Student: Which surface of the target does this nanobody cover? The target is a type III secretion system HrpP C-terminal domain-containing protein from Pseudomonas.

Target sequence: MFAQLFTLGDEGAGTQSFASGEMASASIAMIEALTEQLAPRVLAGAQWPLHAVLYLPRLGRINSVVRREQGAWSIDLDAELEATSRWLSGVRQPCQERLAAALGQSVSLHVPVFGSA

Starting nanobody: QVQLQESGGGLVAAGGSLRLSCAASGNIDDFMAMGWYRQAPGKERELVASIDFIDGTNYADSVKGRFTISRDNAKNTVYLAMASLKPEDTAVYYCAAVGFDRRTGTPGGFDGAAYWGQGTQVTVSS

In silico complex, binder last:
């Protein structure tokens, strides 16, 4: 039976995906909330760089600086809370992808090390 | 490498209480969420409770009001306090943690790595 040879040897592959989805739902919602606050401000922006302060439930204040580049956006996010900064660093890539989808162009998202500024 | 070790399972009479512990080898602040799954014989594994990085909690409807999840960052440990236990709570309980899959760069919450403990048996006698 060659079906067994095509099964990944990773015991948790399917379970990993299932567990990740269920337990990560709060992070998904927080990425969406961040995008909903920031993307309209960027799309409506007239002067660059754009400075926007984001307030999200449980995440505190996030200072954003958005710079317009040719065919792309450069976005810095600087969180007031250490836990939020660590979370942003961890979700930087999916957050970047969601923002790029909302803005219709590529996004370069930067999260400074907490306390460096 | 992250390792999760459960403890606290055992045999308890209906109406009793147990506290499960899950010790992590890594800093639990580095996870998006940690939680407990259970699997009874003949049933699929189900999420029981989870706690996120800012202490937001979620519970299965079948355990709401009876189970409480908590964490202690100083000990890198997540707990499941189980009260008013019923025979239908009998299962193997697995600790799980969700981090980021930095290997592929995919969204951690969707395709990110999940880490699992070995499981601990909870048996509730009627």
């Amino acid at each position: 039976m060659f079906a067994q040879l095509f099964t990944l040897g990773d015991e948790g592959a399917g379970t990993q995906s299932f567990a990740s989805g269920e337990m990560a739902s709060a992070s998904i919602a927080m990425i969406e909330a961040l995008t909903e606050q920031l993307a309209p401000r960027v799309l409506a922006g007239a002067q660059w760089p754009l400075h926007a302060v984001l307030y999200l439930p449980r995440l505190g204040r996030i200072n954003s600086v958005v710079r317009r580049e040719q065919g792309a956006w450069s976005i810095d996010l600087d969180a007031e809370l250490e836990a939020t900064s660590r979370w942003l660093s961890g979700v930087r890539q999916p957050c970047q992808e969601r923002l790029a989808a909302a803005l219709g162009q590529s996004v370069s998202l930067h999260v400074p090390v907490f306390g460096s500024a | 490498q992250v390792q999760l070790q459960e403890s606290g399972g055992g045999l308890v009479a209906a109406g009793g209480s147990l506290r499960l512990s899950c010790a992590a080898s890594g800093n639990i602040d580095d996870f998006m969420a940690m939680g407990w799954y259970r699997q009874a014989p003949g049933k699929e594994r189900e999420l029981v409770a989870s706690i996120d990085f800012i202490d937001g909690t979620n519970y299965a409807d079948s355990v709401k009001g009876r189970f409480t999840i908590s964490r202690d960052n100083a000990k890198n440990t997540v707990y499941l306090a189980m009260a008013s236990l019923k025979p239908e709570d009998t299962a193997v309980y697995y600790c799980a943690a969700v981090g980021f899959d930095r290997r592929t760069g995919t969204p951690g919450g969707f395709d990110g790595a999940a880490y699992w403990g070995q499981g601990t048996q909870v048996t509730v006698s009627s």

Tutor: A mostly helical face, including target residues T15 to M30 and W87 to V91, with R58 and L59 alongside. Numbering is sequential along each chain, with no antibody scheme. All structures and effects on binding here are computed estimates, untested by experiment.

Student: Each round changes the nanobody's best sequence so far, the parent sequence. What does F53Y/I54Y/F100Y do?

Tutor: In CDR2, F53 rests on target M30, L59 and W87, and I54 on M30 and R58. In CDR3, F100 covers target G90 and V91. The variant is expected to be a much weaker binder. It has no reliable pose; perhaps the added hydroxyls suit these largely nonpolar patches poorly.

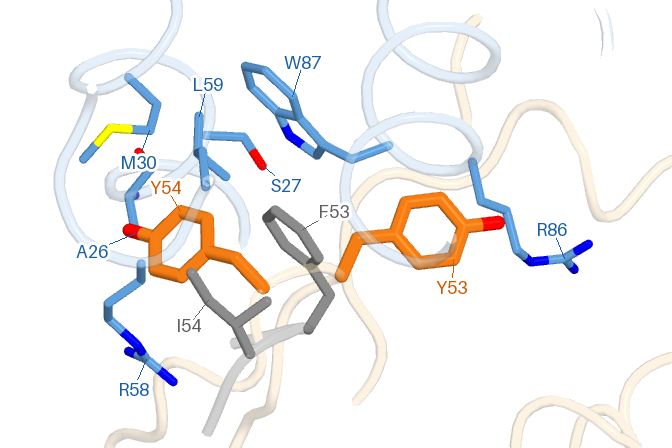
I54Y and F53Y near target M30, R58 and W87, with old side chains gray, new ones orange and target residues blue. Each close-up shows one of several predicted models, with close polar atoms joined by dashes; the discussion ignores those that don't recur across predictions.

Student: And F53V/G56I/G108A?

Tutor: Besides F53, this replaces G56 and G108, which graze target R58 and P94 respectively. A weaker binder is expected, its placement uncertain. Valine may cover too little of the phenylalanine's patch, or the loops may need glycine's flexibility.

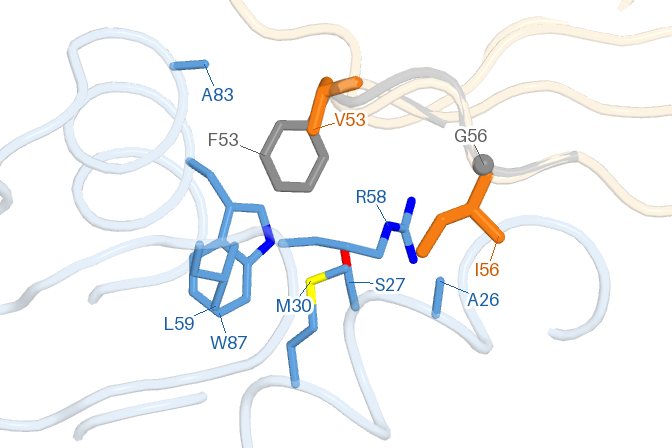
F53V and G56I near target M30, R58 and W87.

Student: What about S50D/G108Y/F110I?

Tutor: S50 in CDR2 lies against target M23, G108 brushes P94, and F110 in CDR3 leans on I28. This is expected to be a far weaker binder. No dependable pose emerges, but a charge against methionine is a plausible cost.

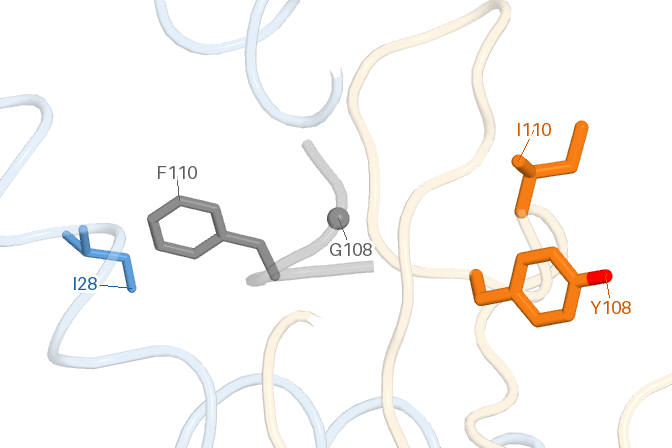
F110I and G108Y with target I28.

Student: How does D55S/F100D/P107S fare?

Tutor: D55 skims target R58, F100 covers G90 and V91, and P107 has no lasting contact. Expect a much weaker binder, with no clear pose. Replacing a ring with a carboxylate on nonpolar surface is my main suspect.

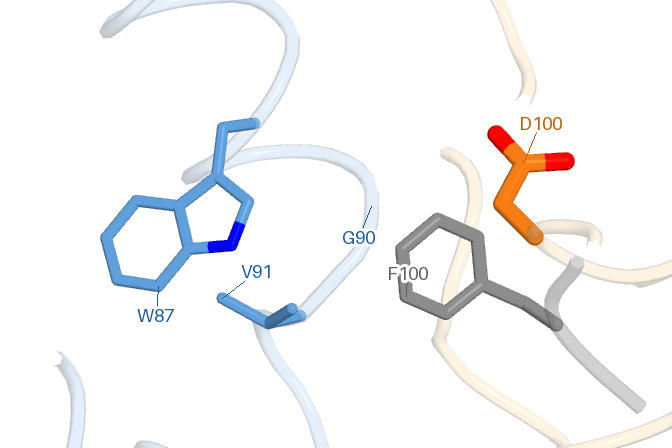
F100D near target W87, G90 and V91.

Student: What happens with P107L/G109Y?

Tutor: Neither CDR3 residue steadily touches the target. The variant is expected to be a weaker binder and cannot be placed reliably. Contacts don't explain it, though proline and glycine may shape the loop.

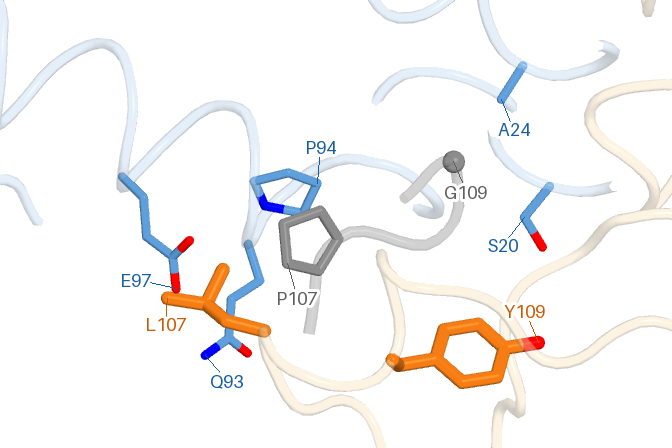
G109Y and P107L near target S20, A24 and P94.

Student: And G35A/F53L/A114P?

Tutor: G35 in CDR1 grazes target M23, F53 lies on M30, L59 and W87, and A114 in CDR3 meets Q16. Again we expect a weaker binder. The pose is unresolved, so the lost ring and the stiffer backbone both remain possible causes.

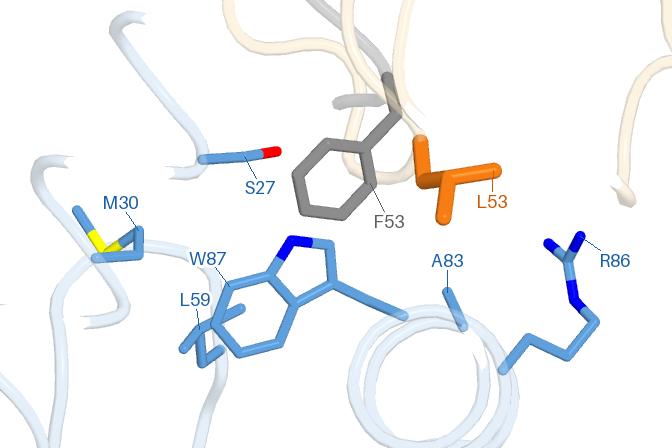
F53L near target M30, L59 and W87.

Student: What of D30A/A33H/I54V?

Tutor: In CDR1, D30 just reaches target R86 and A33 sits against M23; I54 contacts M30 and R58. A far weaker binder is expected. There is no trustworthy pose, but histidine might crowd M23 while valine covers less surface.

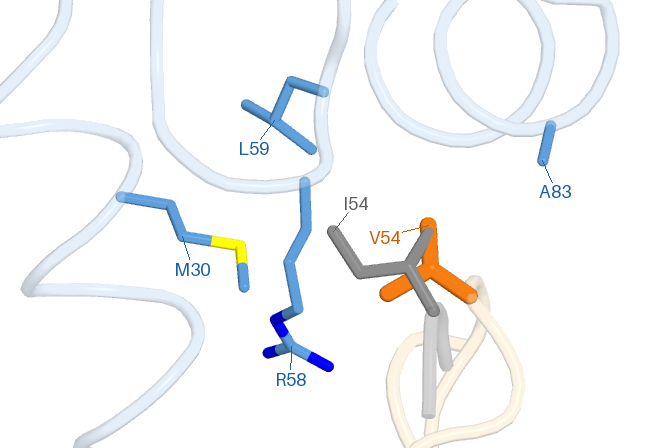
I54V near target M30, R58 and L59.

Student: And G56Q/F110V?

Tutor: G56 is at the edge of target R58, and F110 rests on I28. The pair is expected to make a weaker binder, of uncertain pose. Valine may be too short here, although losing glycine could also matter.

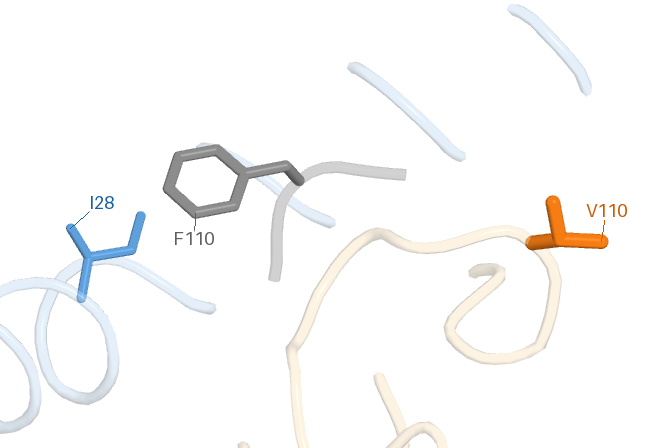
F110V with target I28.

Student: What does M32A/I54F/F110L do?

Tutor: M32 in CDR1 contacts target A24 and S27, I54 meets M30 and R58, and F110 meets I28. The result is expected to be a much stronger binder, and becomes the parent sequence.

The pose shifts. F54 nestles against target M30, L59, A83, T84 and W87, with a backbone hydrogen bond to R58. L110 spans A24, S27, I28 and V91, while A32 only brushes S27. Nanobody D52 gains target A26, and F53 trades M30 for R86. Probably the new ring fills a hydrophobic patch and alanine makes room, but no change is isolated.

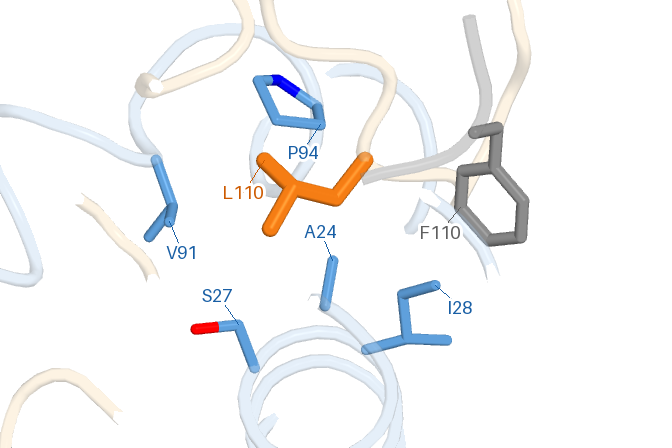
F110L among target A24, S27, I28 and V91.

Student: From that parent sequence, what about D30E/F54L/V98R?

Tutor: D30 now forms a salt bridge with target R86, F54 occupies the patch around M30 and W87, and V98 in CDR3 touches S20 and M23. We expect a much weaker binder, without a settled pose. Arginine may be too large and charged beside M23, and leucine lacks the ring's broad face.

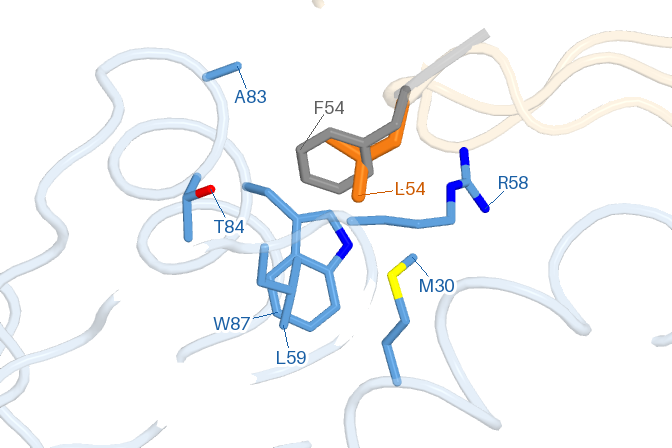
F54L near target M30, L59 and W87.

Student: And F53I/F54Y?

Tutor: F53 lies against target A83, R86 and W87, next to F54's patch. This variant is expected to be a far weaker binder. Its pose is unreliable; the patch may have no room for a hydroxyl, or position 53 may need its ring.

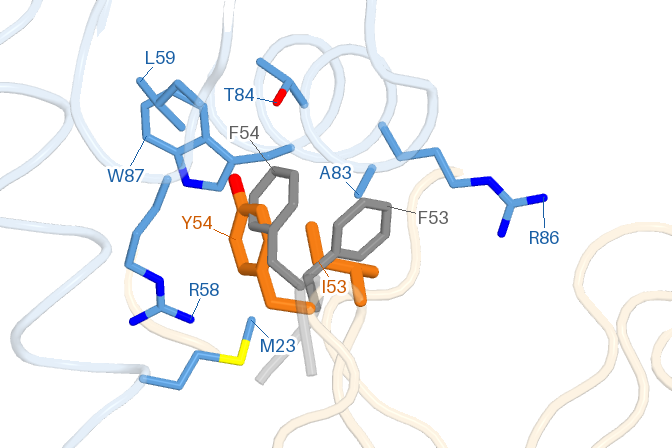
F54Y and F53I near target L59, R86 and W87.

Student: How about F53L/F54D/T106L?

Tutor: Both rings contact target A83 and W87, while T106 in CDR3 has no steady partner. A much weaker binder is expected, and no firm pose appears. Removing both rings and putting a charge among nonpolar residues is the likely cost.

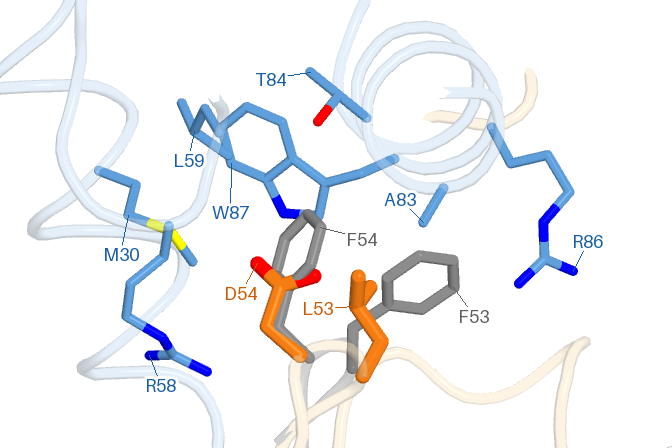
F54D and F53L near target M30, A83 and W87.

Student: What about D55N/G108R/G109F?

Tutor: D55 skims target R58, and both glycines brush P94. Expect a far weaker binder. The pose moves, none of the new residues holds a contact, and nanobody F100 loses target W87. Bulky replacements for the glycines may reshape CDR3.

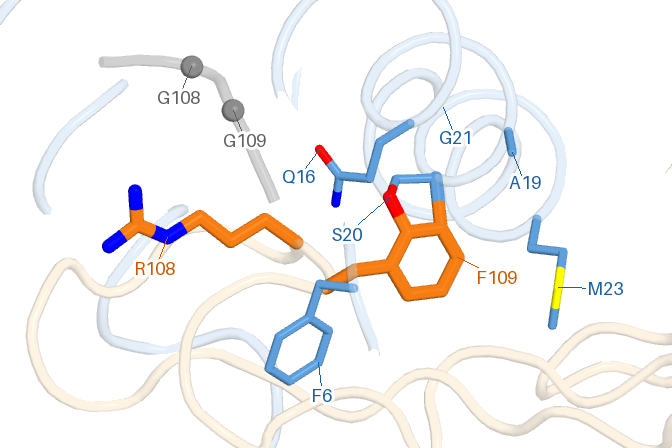
G109F and G108R near target Q16, A19 and S20.

Student: And D52S/F54P/A114N?

Tutor: D52 touches target A26 and pairs with R58, F54 fills its patch, and A114 contacts Q16, including a hydrogen bond between backbones. This is expected to be a much weaker binder, with no convincing pose. Serine cannot keep the salt bridge, and proline removes the ring and may distort CDR2.

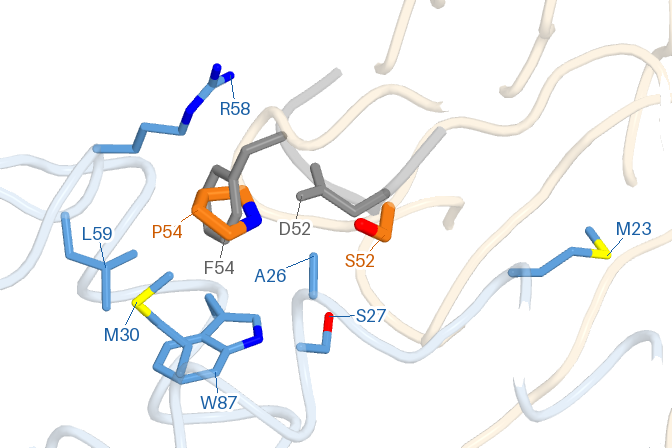
F54P and D52S near target A26, M30 and R58.

Student: What does F54T/V98N/R103E do?

Tutor: F54 and V98 cover target M30 and M23 respectively, and R103 in CDR3 sits near the like-charged target R92. A far weaker binder is expected, its pose undetermined. Making two hydrophobic contacts polar probably outweighs any relief of repulsion.

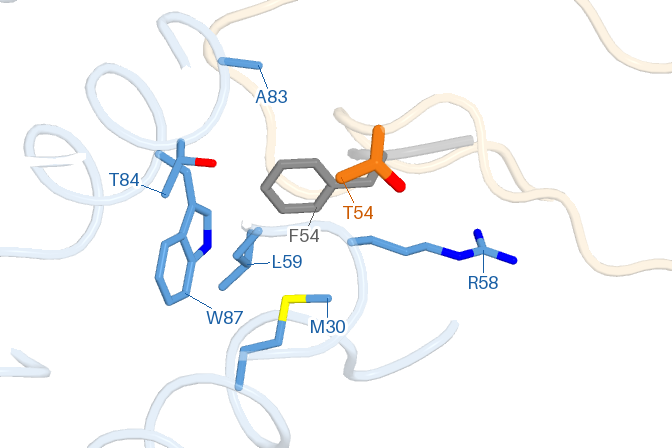
F54T near target M30, L59 and W87.

Student: And R103V/T104Y?

Tutor: R103 is close to target R92, and T104 makes no lasting contact. This variant is expected to be a stronger binder, and takes over as the parent sequence.

The pose adjusts, with V103 against target A24, S27, I28 and P94. Y104 lies on I28, I31 and P94 and hydrogen bonds to E32. Added nonpolar contact, a partnered hydroxyl and less repulsion could all contribute.

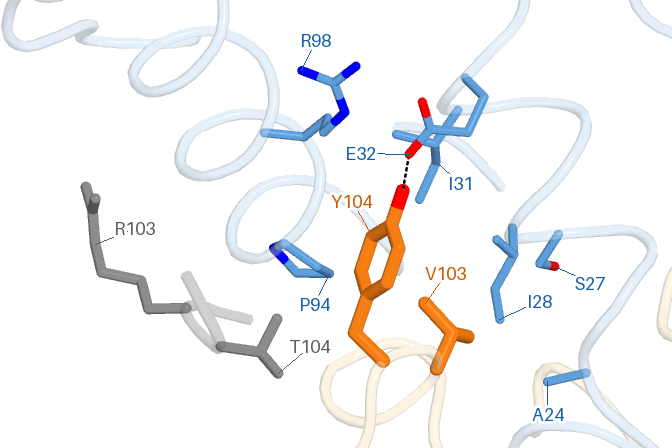
R103V and T104Y near target I28, I31, E32 and P94.

Student: What happens with A32R/A114L?

Tutor: A32 grazes target S27, and A114 no longer has a steady contact. We expect a much weaker binder, which cannot be positioned with confidence. Arginine may crowd the target helix, though leucine's part is unknown.

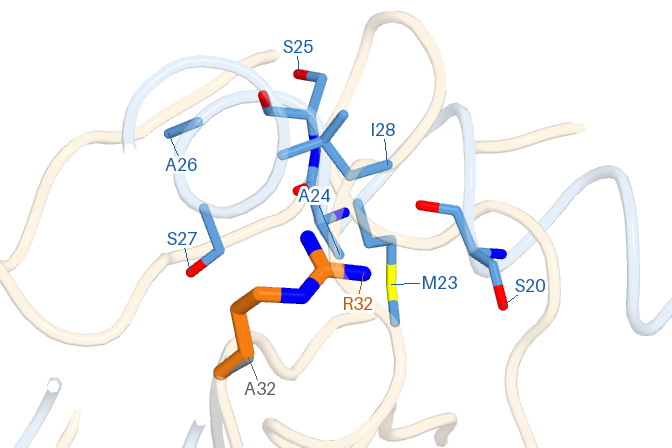
A32R near target A24, S27 and I28.

Student: And G108T/D111E/A113V?

Tutor: In CDR3, G108 and D111 have no steady partners, and A113 brushes target S20. The variant is expected to be a weaker binder. The pose shifts, yet T108 and E111 gain no steady contact and V113 still only brushes S20, so their contacts don't explain the loss.

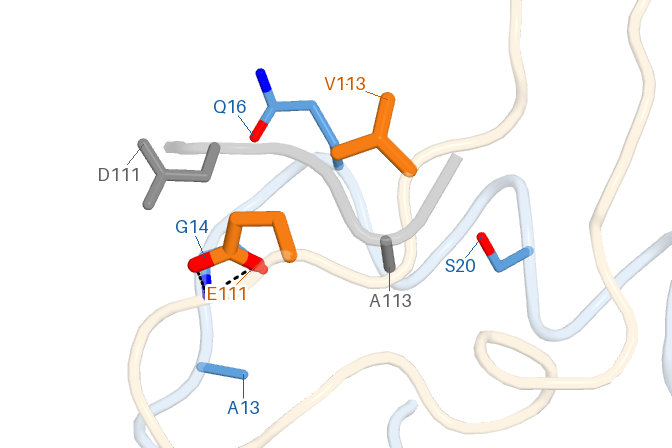
A113V and D111E near target Q16 and S20.

Student: Which design comes out best overall?

Tutor: The one carrying M32A/I54F/F110L and R103V/T104Y. It has a confidently predicted interface and is expected to be a much stronger binder than the start.

Final nanobody: QVQLQESGGGLVAAGGSLRLSCAASGNIDDFAAMGWYRQAPGKERELVASIDFFDGTNYADSVKGRFTISRDNAKNTVYLAMASLKPEDTAVYYCAAVGFDRVYGTPGGLDGAAYWGQGTQVTVSS

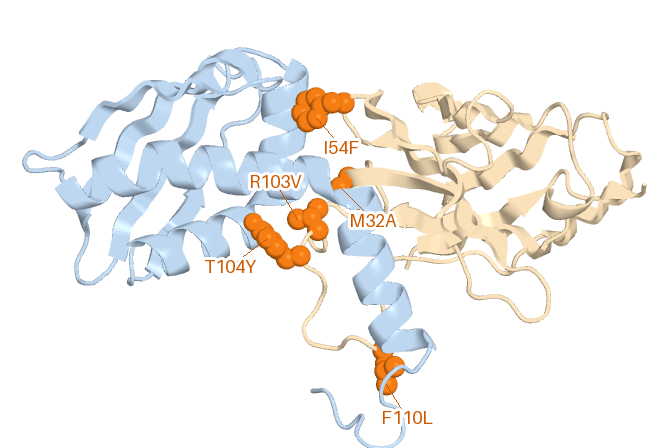
The final complex, with the target pale blue, the nanobody pale orange and changed side chains as orange spheres.

Student: So what does this target want from a binder?

Tutor: The predictions favor broad hydrophobic coverage with a few polar anchors, though changes always came in groups, so individual preferences are inferences. Nanobody F53 and F54 put rings on the patch around target A83 and W87, and F100 covers W87, G90 and V91. V103 and Y104 supply a compact nonpolar group and a ring around target I28 and P94.

Target M23 is enclosed by nanobody A33, S50, A96 and V98, all small and uncharged, plus framework Y37 and L47. The anchors are nanobody D30 to target R86, Y37 to E22, Y104 to E32, and F54's backbone hydrogen bond with R58. Alanine at 32 and leucine at 110 belong to the favored combination, although L110 ends up against target Q4.

The predictions argue against charge or extra bulk around target M23, against replacing the phenylalanines at nanobody positions 53, 54 and 100, even with tyrosine, and against enlarging the loop glycines at 56, 108 and 109.